# Side-chain replacements in a minibinder against 3-demethylubiquinone-9 3-methyltransferase

The target was 3-demethylubiquinone-9 3-methyltransferase from Hyphomicrobiales.

Target sequence: MKVLANIDFDGDCREAFTSYAEIVGGEIKAMISHRDMPGMAGDVQEDQKDRIIHAWIDIGDQALMGQDMQDFSGRKGMGVTVAADTKDEAKRIFDALADGGSVQIPFGEQPWSKGFGLLNDRWGVTWVIDTADAA

Starting binder: SKELLKVLIRIYNKLVIRGVMRGMTQEEIVKILNPVFDKVIERVKREPMTDEEIEKLAEKLFEEAVNS

Predicted complex (target, then binder):
């Protein structure tokens, strides 16, 4: 059994997932648009053909999926957690994801974590960045 | 139609997941799925199909193509 997150966008999926793969050291396994499947969608307008049907990043033995949702109505009550191995790595990831976005909780020490922060990235995705190592 | 497109995209995503988990590249997946969905769309144009019937046909054709 595998459990995988899926993140919906309204046109930004390619740009966001390309950035995520670079930041977390992931590998893009799929980035499929309507243009890659020309027969499937009869009436897809030219300016919609580059929207992403399916995106997939491998991150070690884990993965993220995404798409440009046809009926996108926003994201509510959901976010992605990255628990980096070290505080320095967590800080680097936090700063990279926060670039162009907004910070909800500045990255720093908490009673439960040596390094923790909460942000919304520039595509409106919410991230919790934590440090996995207790030492 | 827009409703058919939503169904086809849902099934497409399911089959992409299967392909990636089997170690297929995007190029291999798309090469298989393009003809599969062309056949599914042609069948749907000839006679009405339920969402379940569409999904079963697409899965069957995908597995046949992967195993050939």
């Amino acid at each position: 059994m595998k459990v995988l997150a899926n993140i919906d966008f309204d046109g930004d999926c390619r740009e966001a997932f390309t950035s995520y793969a670079e930041i977390v050291g992931g590998e893009i396994k799929a980035m499929i648009s309507h243009r890659d499947m020309p027969g499937m969608a009869g009436d897809v307008q030219e300016d919609q053909k580059d929207r992403i049907i399916h995106a997939w990043i491998d991150i070690g033995d884990q993965a993220l999926m995404g798409q440009d949702m046809q009926d996108f109505s926003g994201r509510k009550g959901m976010g992605v957690t990255v628990a980096a191995d070290t505080k320095d790595e967590a800080k680097r990831i936090f700063d990279a994801l926060a670039d162009g976005g907004s910070v909800q909780i500045p990255f720093g020490e908490q009673p439960w974590s040596k390094g923790f922060g909460l942000l919304n990235d520039r595509w409106g995705v919410t991230w919790v960045i934590d440090t996995a190592d207790a030492a | 139609s827009k409703e058919l497109l939503k169904v086809l995209i849902r099934i497409y995503n399911k089959l992409v997941i299967r392909g990636v988990m089997r170690g297929m590249t995007q190029e291999e997946i798309v090469k298989i799925l393009n003809p599969v969905f062309d056949k599914v769309i042609e069948r749907v144009k000839r006679e009405p199909m339920t969402d379940e019937e569409i999904e079963k046909l697409a899965e069957k054709l995908f597995e046949e193509a992967v195993n050939s």

All structures and binding effects described here were computed, not measured.

## Around target I53, H54 and W56

Round 1 tested L5->M/N13->L/N34->R/F37->L. Binder N13 had hydrogen-bonded to target H54, Q67 and the I53 backbone, and N34 to the D36 backbone; F37 lay against target M40, which L5 grazed. Following these replacements, predicted binding was greatly reduced. No reliable pose emerged, so lost hydrogen bonding was only a possible cause.

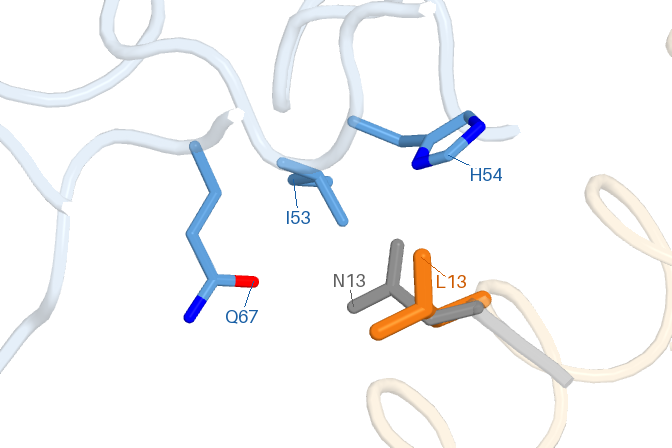
N13->L beside target I53, H54 and Q67, with the old side chain gray, the new one orange and target residues blue. In every panel, a dashed line is a polar contact in that particular model; the text counts only contacts that most of the models share.

Round 2 tested N13->Q/D38->S, altering that hydrogen-bonding asparagine and an aspartate that brushed target G39. Computed scoring placed the pair above the starting design, and it became the current lead. Q13 kept the bonds to target Q67 and the I53 backbone, gave up H54 and packed against I53; S38 made no stable contact. The longer amide may have fitted better, although neither replacement was tested alone.

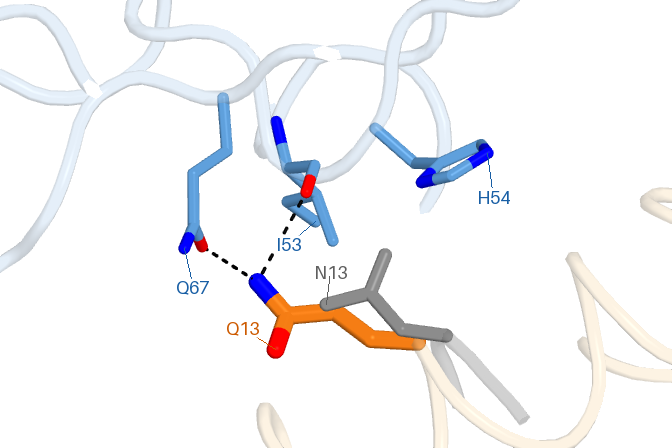
N13->Q beside target I53, H54 and Q67.

Round 3 introduced M21->E, where methionine had rested on target K2 and W56. Predicted affinity held about steady, and the current lead was retained. Glutamate still touched W56, suggesting that the K2 contact mattered little.

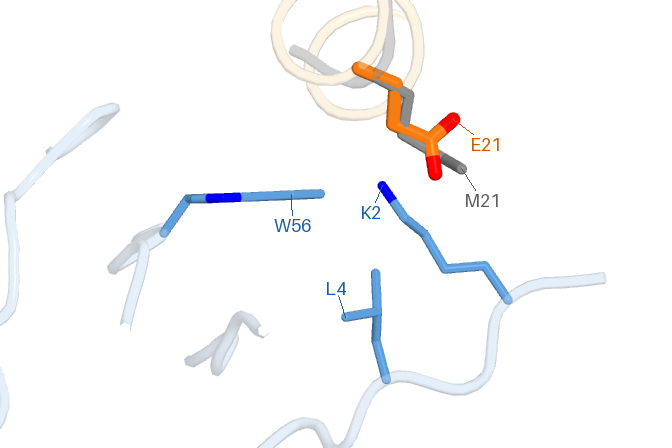
M21->E beside target K2, L4 and W56.

Round 4 made K60->R in the binder's third helix, where lysine had no lasting target contact. Afterwards, predicted affinity was essentially the same, and the replacement was not kept. Arginine likewise stayed clear of the target.

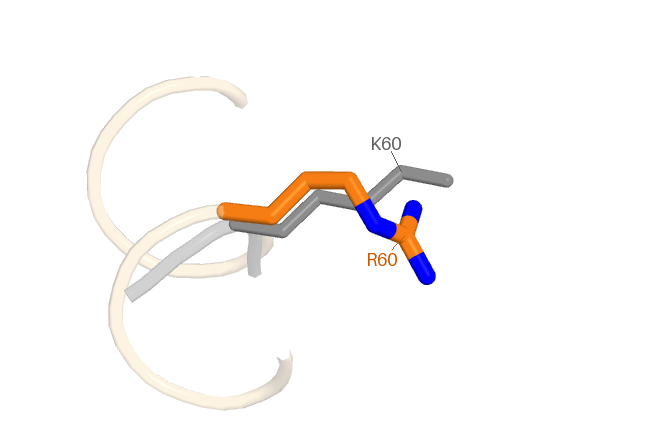
K60->R, with no target residue near enough to draw.

Round 5 tested Q13->L, replacing the amide bonded to target Q67 and the I53 backbone. With leucine there, affinity was expected to fall sharply. L13 packed on target I53 and H54 but could not hydrogen-bond, and binder Y12 and V30 lost target I32. Nonpolar contact apparently could not compensate for leaving polar partners unsatisfied.

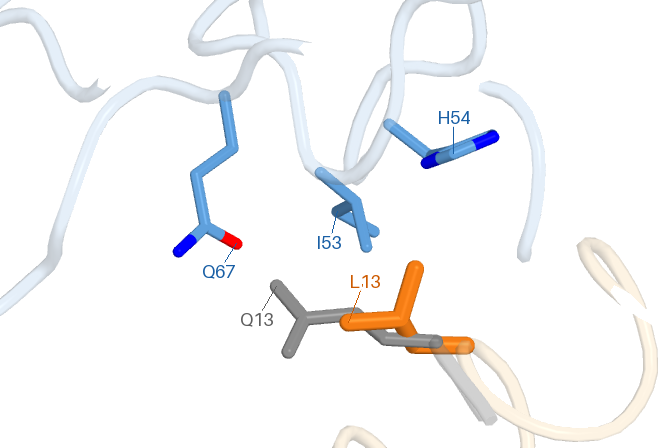
Q13->L beside target I53, H54 and Q67.

## The target's M40 loop and neighboring residues

Round 6 combined L8->F/V30->S, at residues that had packed on target M40 and I32, respectively. In summary, the prediction was a setback. F8 still met M40, but S30 lost steady contact, and binder Y12 left target I32. Despite new contacts nearby, uncovering this hydrophobic residue was a plausible cost.

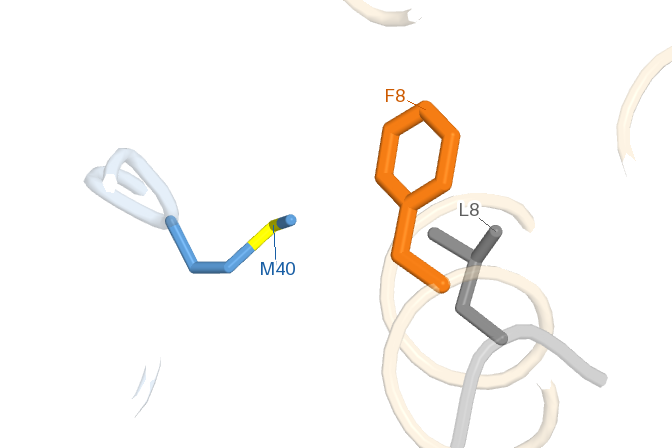
L8->F beside target M40.

Round 7 tested L5->K/K6->I/L8->A/I9->M along the first helix. Binder L5 and L8 had covered target M40, K6 had formed a salt bridge with D71, and I9 had touched H34 and Q70. Following this set, modelled binding was much reduced. K5 paired with target D43 and M9 reached M40 and I53, but I6 made no stable contact and A8 scarcely reached M40. The gains probably failed to offset the lost bridge and leucine packing.

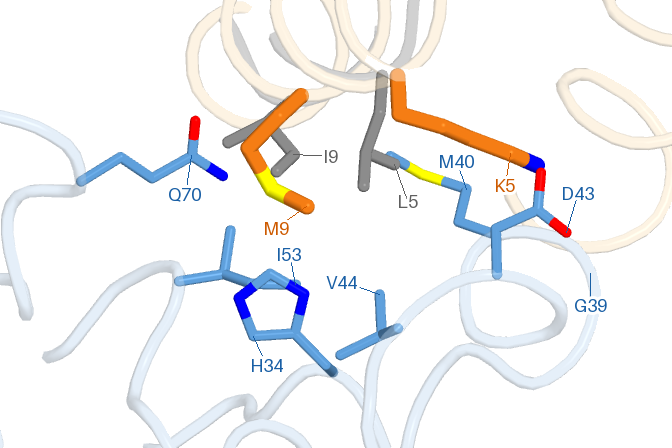
I9->M and L5->K near target H34, M40, D43, I53 and Q70.

Round 8 tested L33->A/I41->N in the second helix. Binder L33 had lacked steady contact, and I41 had only skimmed target G39 and M40. Computed scoring put the variant about level with the current lead, which stayed in place. A33 touched target M37, while N41 remained marginal, suggesting tolerant positions.

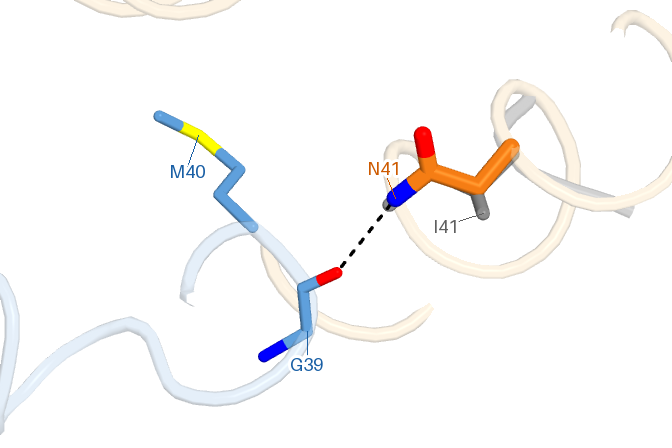
I41->N beside target G39 and M40.

## The target's strands at I32 and W56

Round 9 shortened a side chain lying on target W56 through V20->A, and predicted affinity fell steeply. Alanine still touched the ring, but binder I17 lost target H54. Valine's branched bulk may have helped seat this end of the helix.

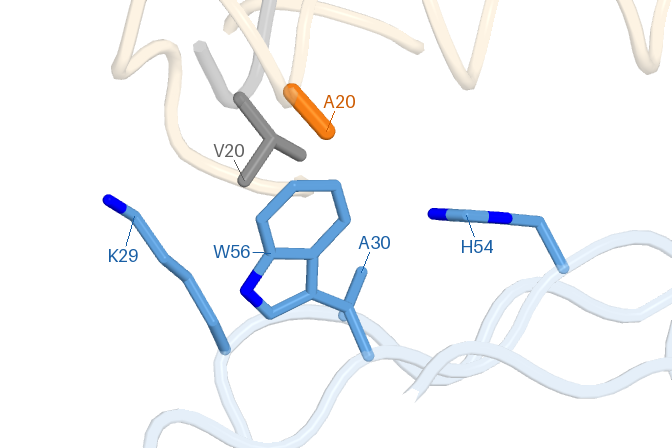
V20->A beside target K29, A30, H54 and W56.

Round 10 tested K6->Y/I9->V/Q26->L/I41->V. Binder Q26 had hydrogen-bonded to the target M31 backbone and packed on A30 and I32; K6 had paired with D71, I9 had met H34 and Q70, and I41 had skirted M40. After these replacements, computed affinity was far lower. The pose shifted: L26 lay on target K29, A30 and W56, the other new residues made little or no contact, and binder Q13 lost its bond to the I53 backbone. Removing polar anchors may have let the binder slide.

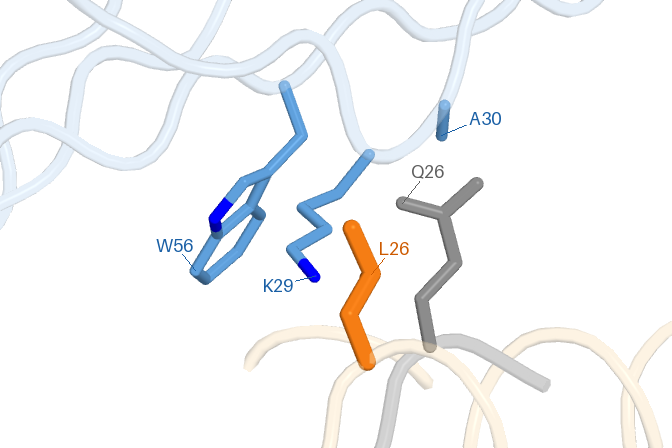
Q26->L near target K29, A30 and W56, with the old binder superposed on the new pose.

Round 11 tested K6->T/I17->A, replacing the partner of target D71 and an isoleucine spanning target H54, W56 and M65. A binder carrying both was expected to lose affinity. T6 merely grazed target Q70, and A17 retained only W56. Either the missing salt bridge or the thinner packing could have been responsible.

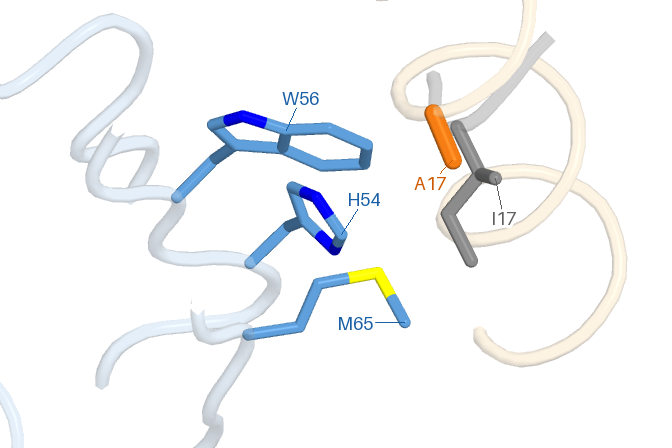
I17->A beside target H54, W56 and M65.

Round 12 tested I17->A/Q26->E, altering the same isoleucine and the glutamine bonded to the target M31 backbone. The predicted result was a major setback. E26 kept that bond in the model but brought negative charge near target D36. A17 made only faint contacts, and binder Y12 and V30 lost target I32. Repulsion may have compounded the poorer packing.

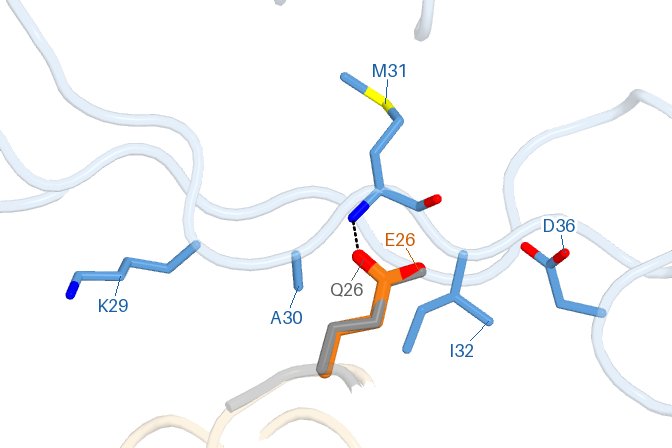
Q26->E near target M31, I32 and D36.

Round 13 tested Y12->F, where tyrosine had lain against target I32 and M37. Following this replacement, predicted binding was enhanced, and the variant became the current lead. F12 also reached target M40 and I53, while binder N34 and S38 gained hydrogen bonds to the target G39 backbone. Removing the hydroxyl probably let the ring settle among these nonpolar side chains.

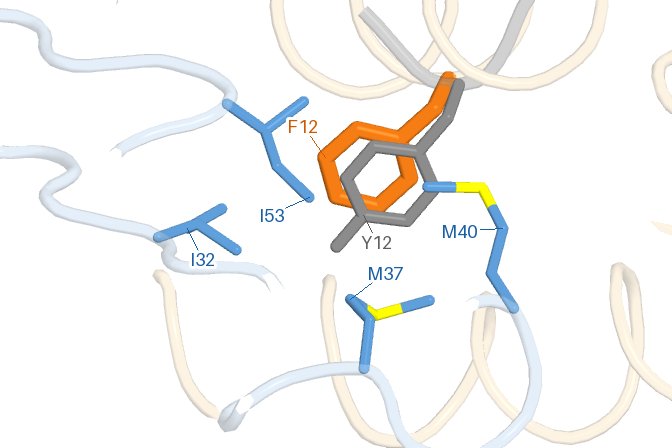
Y12->F among target I32, M37, M40 and I53.

Round 14 tested I17->T/V20->F/M21->L/F37->Y. Binder I17, V20 and M21 had all touched target W56, and F37 had touched M40. Computed scoring placed this set far below the current lead. T17 and Y37 hydrogen-bonded to target H54 and D43, respectively, L21 stayed on W56, and F20 spread to A30, I32 and H54. However, binder F12 lost target I32 and M37, and L8 lost M40. The added bulk may have disturbed the central packing.

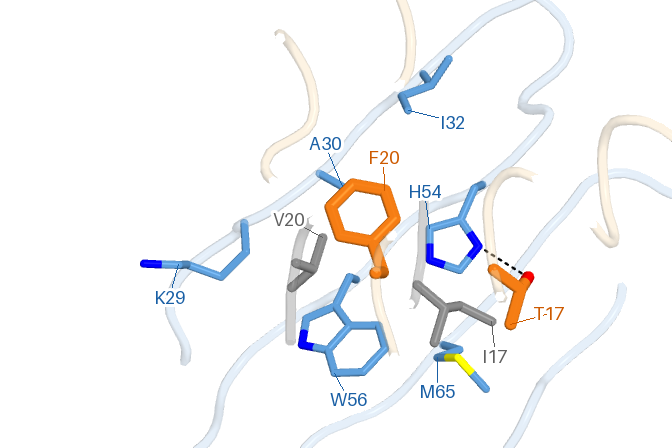
V20->F and I17->T near target A30, I32, H54, W56 and M65.

## The rim, from target H34 to W56

Round 15 tested L5->Y/I17->D/V20->I/E27->K. Binder L5 had touched target V44, I17 and V20 had shared W56, and E27 had no stable partner. With this modification, predicted affinity rose, and the set entered the current lead. Y5 hydrogen-bonded to target H34 and packed on M40, A41 and V44. D17 hydrogen-bonded to target H54, I20 added K29 to its W56 contact, and K27 remained unengaged. The histidine bonds and broader packing plausibly helped, but no single replacement could be credited.

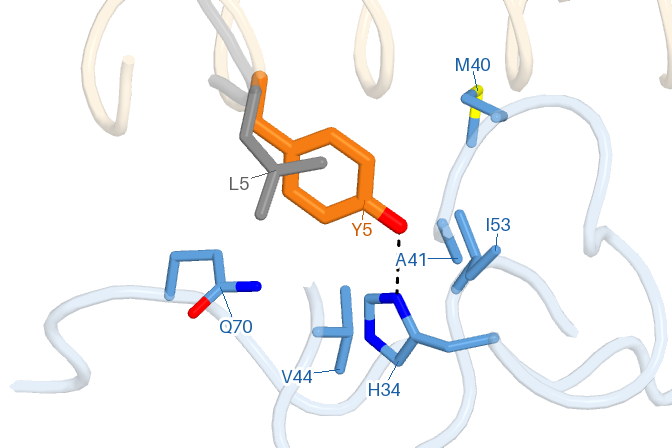
L5->Y near target H34, M40, A41 and V44.

Round 16 tested Q26->K, where glutamine had engaged target I32 and the M31 backbone. After this replacement, modelled affinity was lower. Lysine only brushed target K29 and A30, and binder V30 lost target M37. Losing the backbone hydrogen bond was the likeliest explanation.

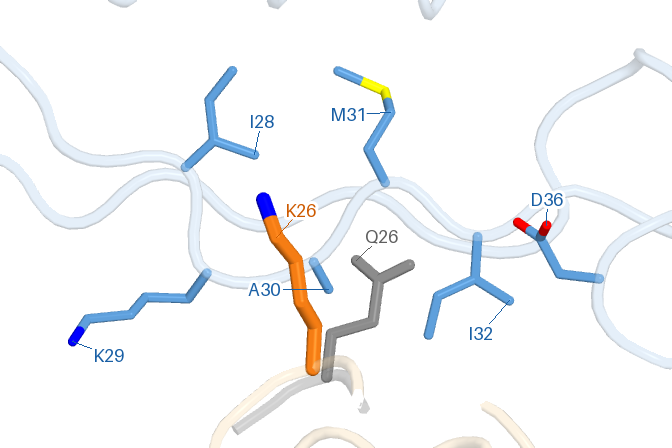
Q26->K near target K29, A30, M31 and I32.

Round 17 tested M21->E/N34->F. Binder M21 had rested on target W56, and N34 had hydrogen-bonded to the D36 and G39 backbones. With both replacements, affinity was expected to drop markedly. E21 formed a salt bridge with target K2 and F34 packed on M37 and P38, but the loop hydrogen bonds vanished, including that of binder S38. Since M21->E had been neutral in an earlier lead, N34->F was the likelier cause.

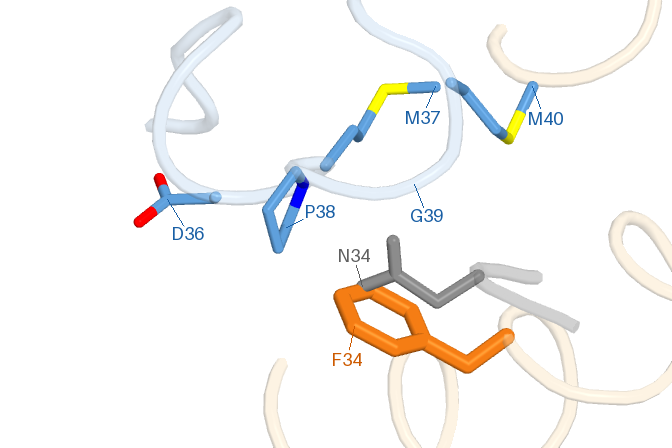
N34->F beside target D36, M37, P38 and G39.

## The interface as a whole

The best design came from round 15 and carried L5->Y/Y12->F/N13->Q/I17->D/V20->I/E27->K/D38->S. Its predicted binding far exceeded that of the starting binder, and its interface was modelled with confidence.

Final binder: SKELYKVLIRIFQKLVDRGIMRGMTQKEIVKILNPVFSKVIERVKREPMTDEEIEKLAEKLFEEAVNS

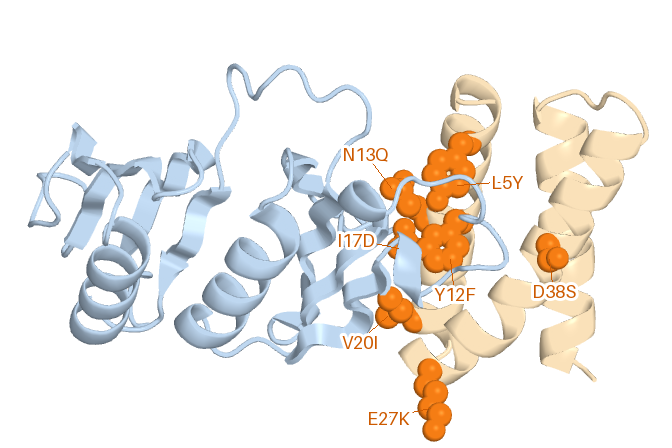
The final complex, with the target pale blue, the binder pale orange and side chains differing from the start as orange spheres.

The predictions favored a hydrophobic center, with binder F12 against target I32, M37, M40 and I53, supported by L8, V16, V30 and F37. Near target W56, they favored a medium, branched side chain at binder position 20. Around this center, they favored amides at binder positions 13, 26 and 34, each hydrogen-bonding to the target backbone. Binder Y5 and D17, bonded to target H34 and H54, and K6, paired with D71, also belonged to the preferred design, although their separate contributions were unresolved. Binder positions 21, 33, 41 and 60 tolerated the replacements in rounds 3, 4 and 8.

The clearest things to avoid were leucine at binder position 13, alanine at 20 and lysine at 26. Combined replacements also argued against acidic charge near target D36, an aromatic ring in place of binder N34, and extra contacts gained at the expense of packing on target I32.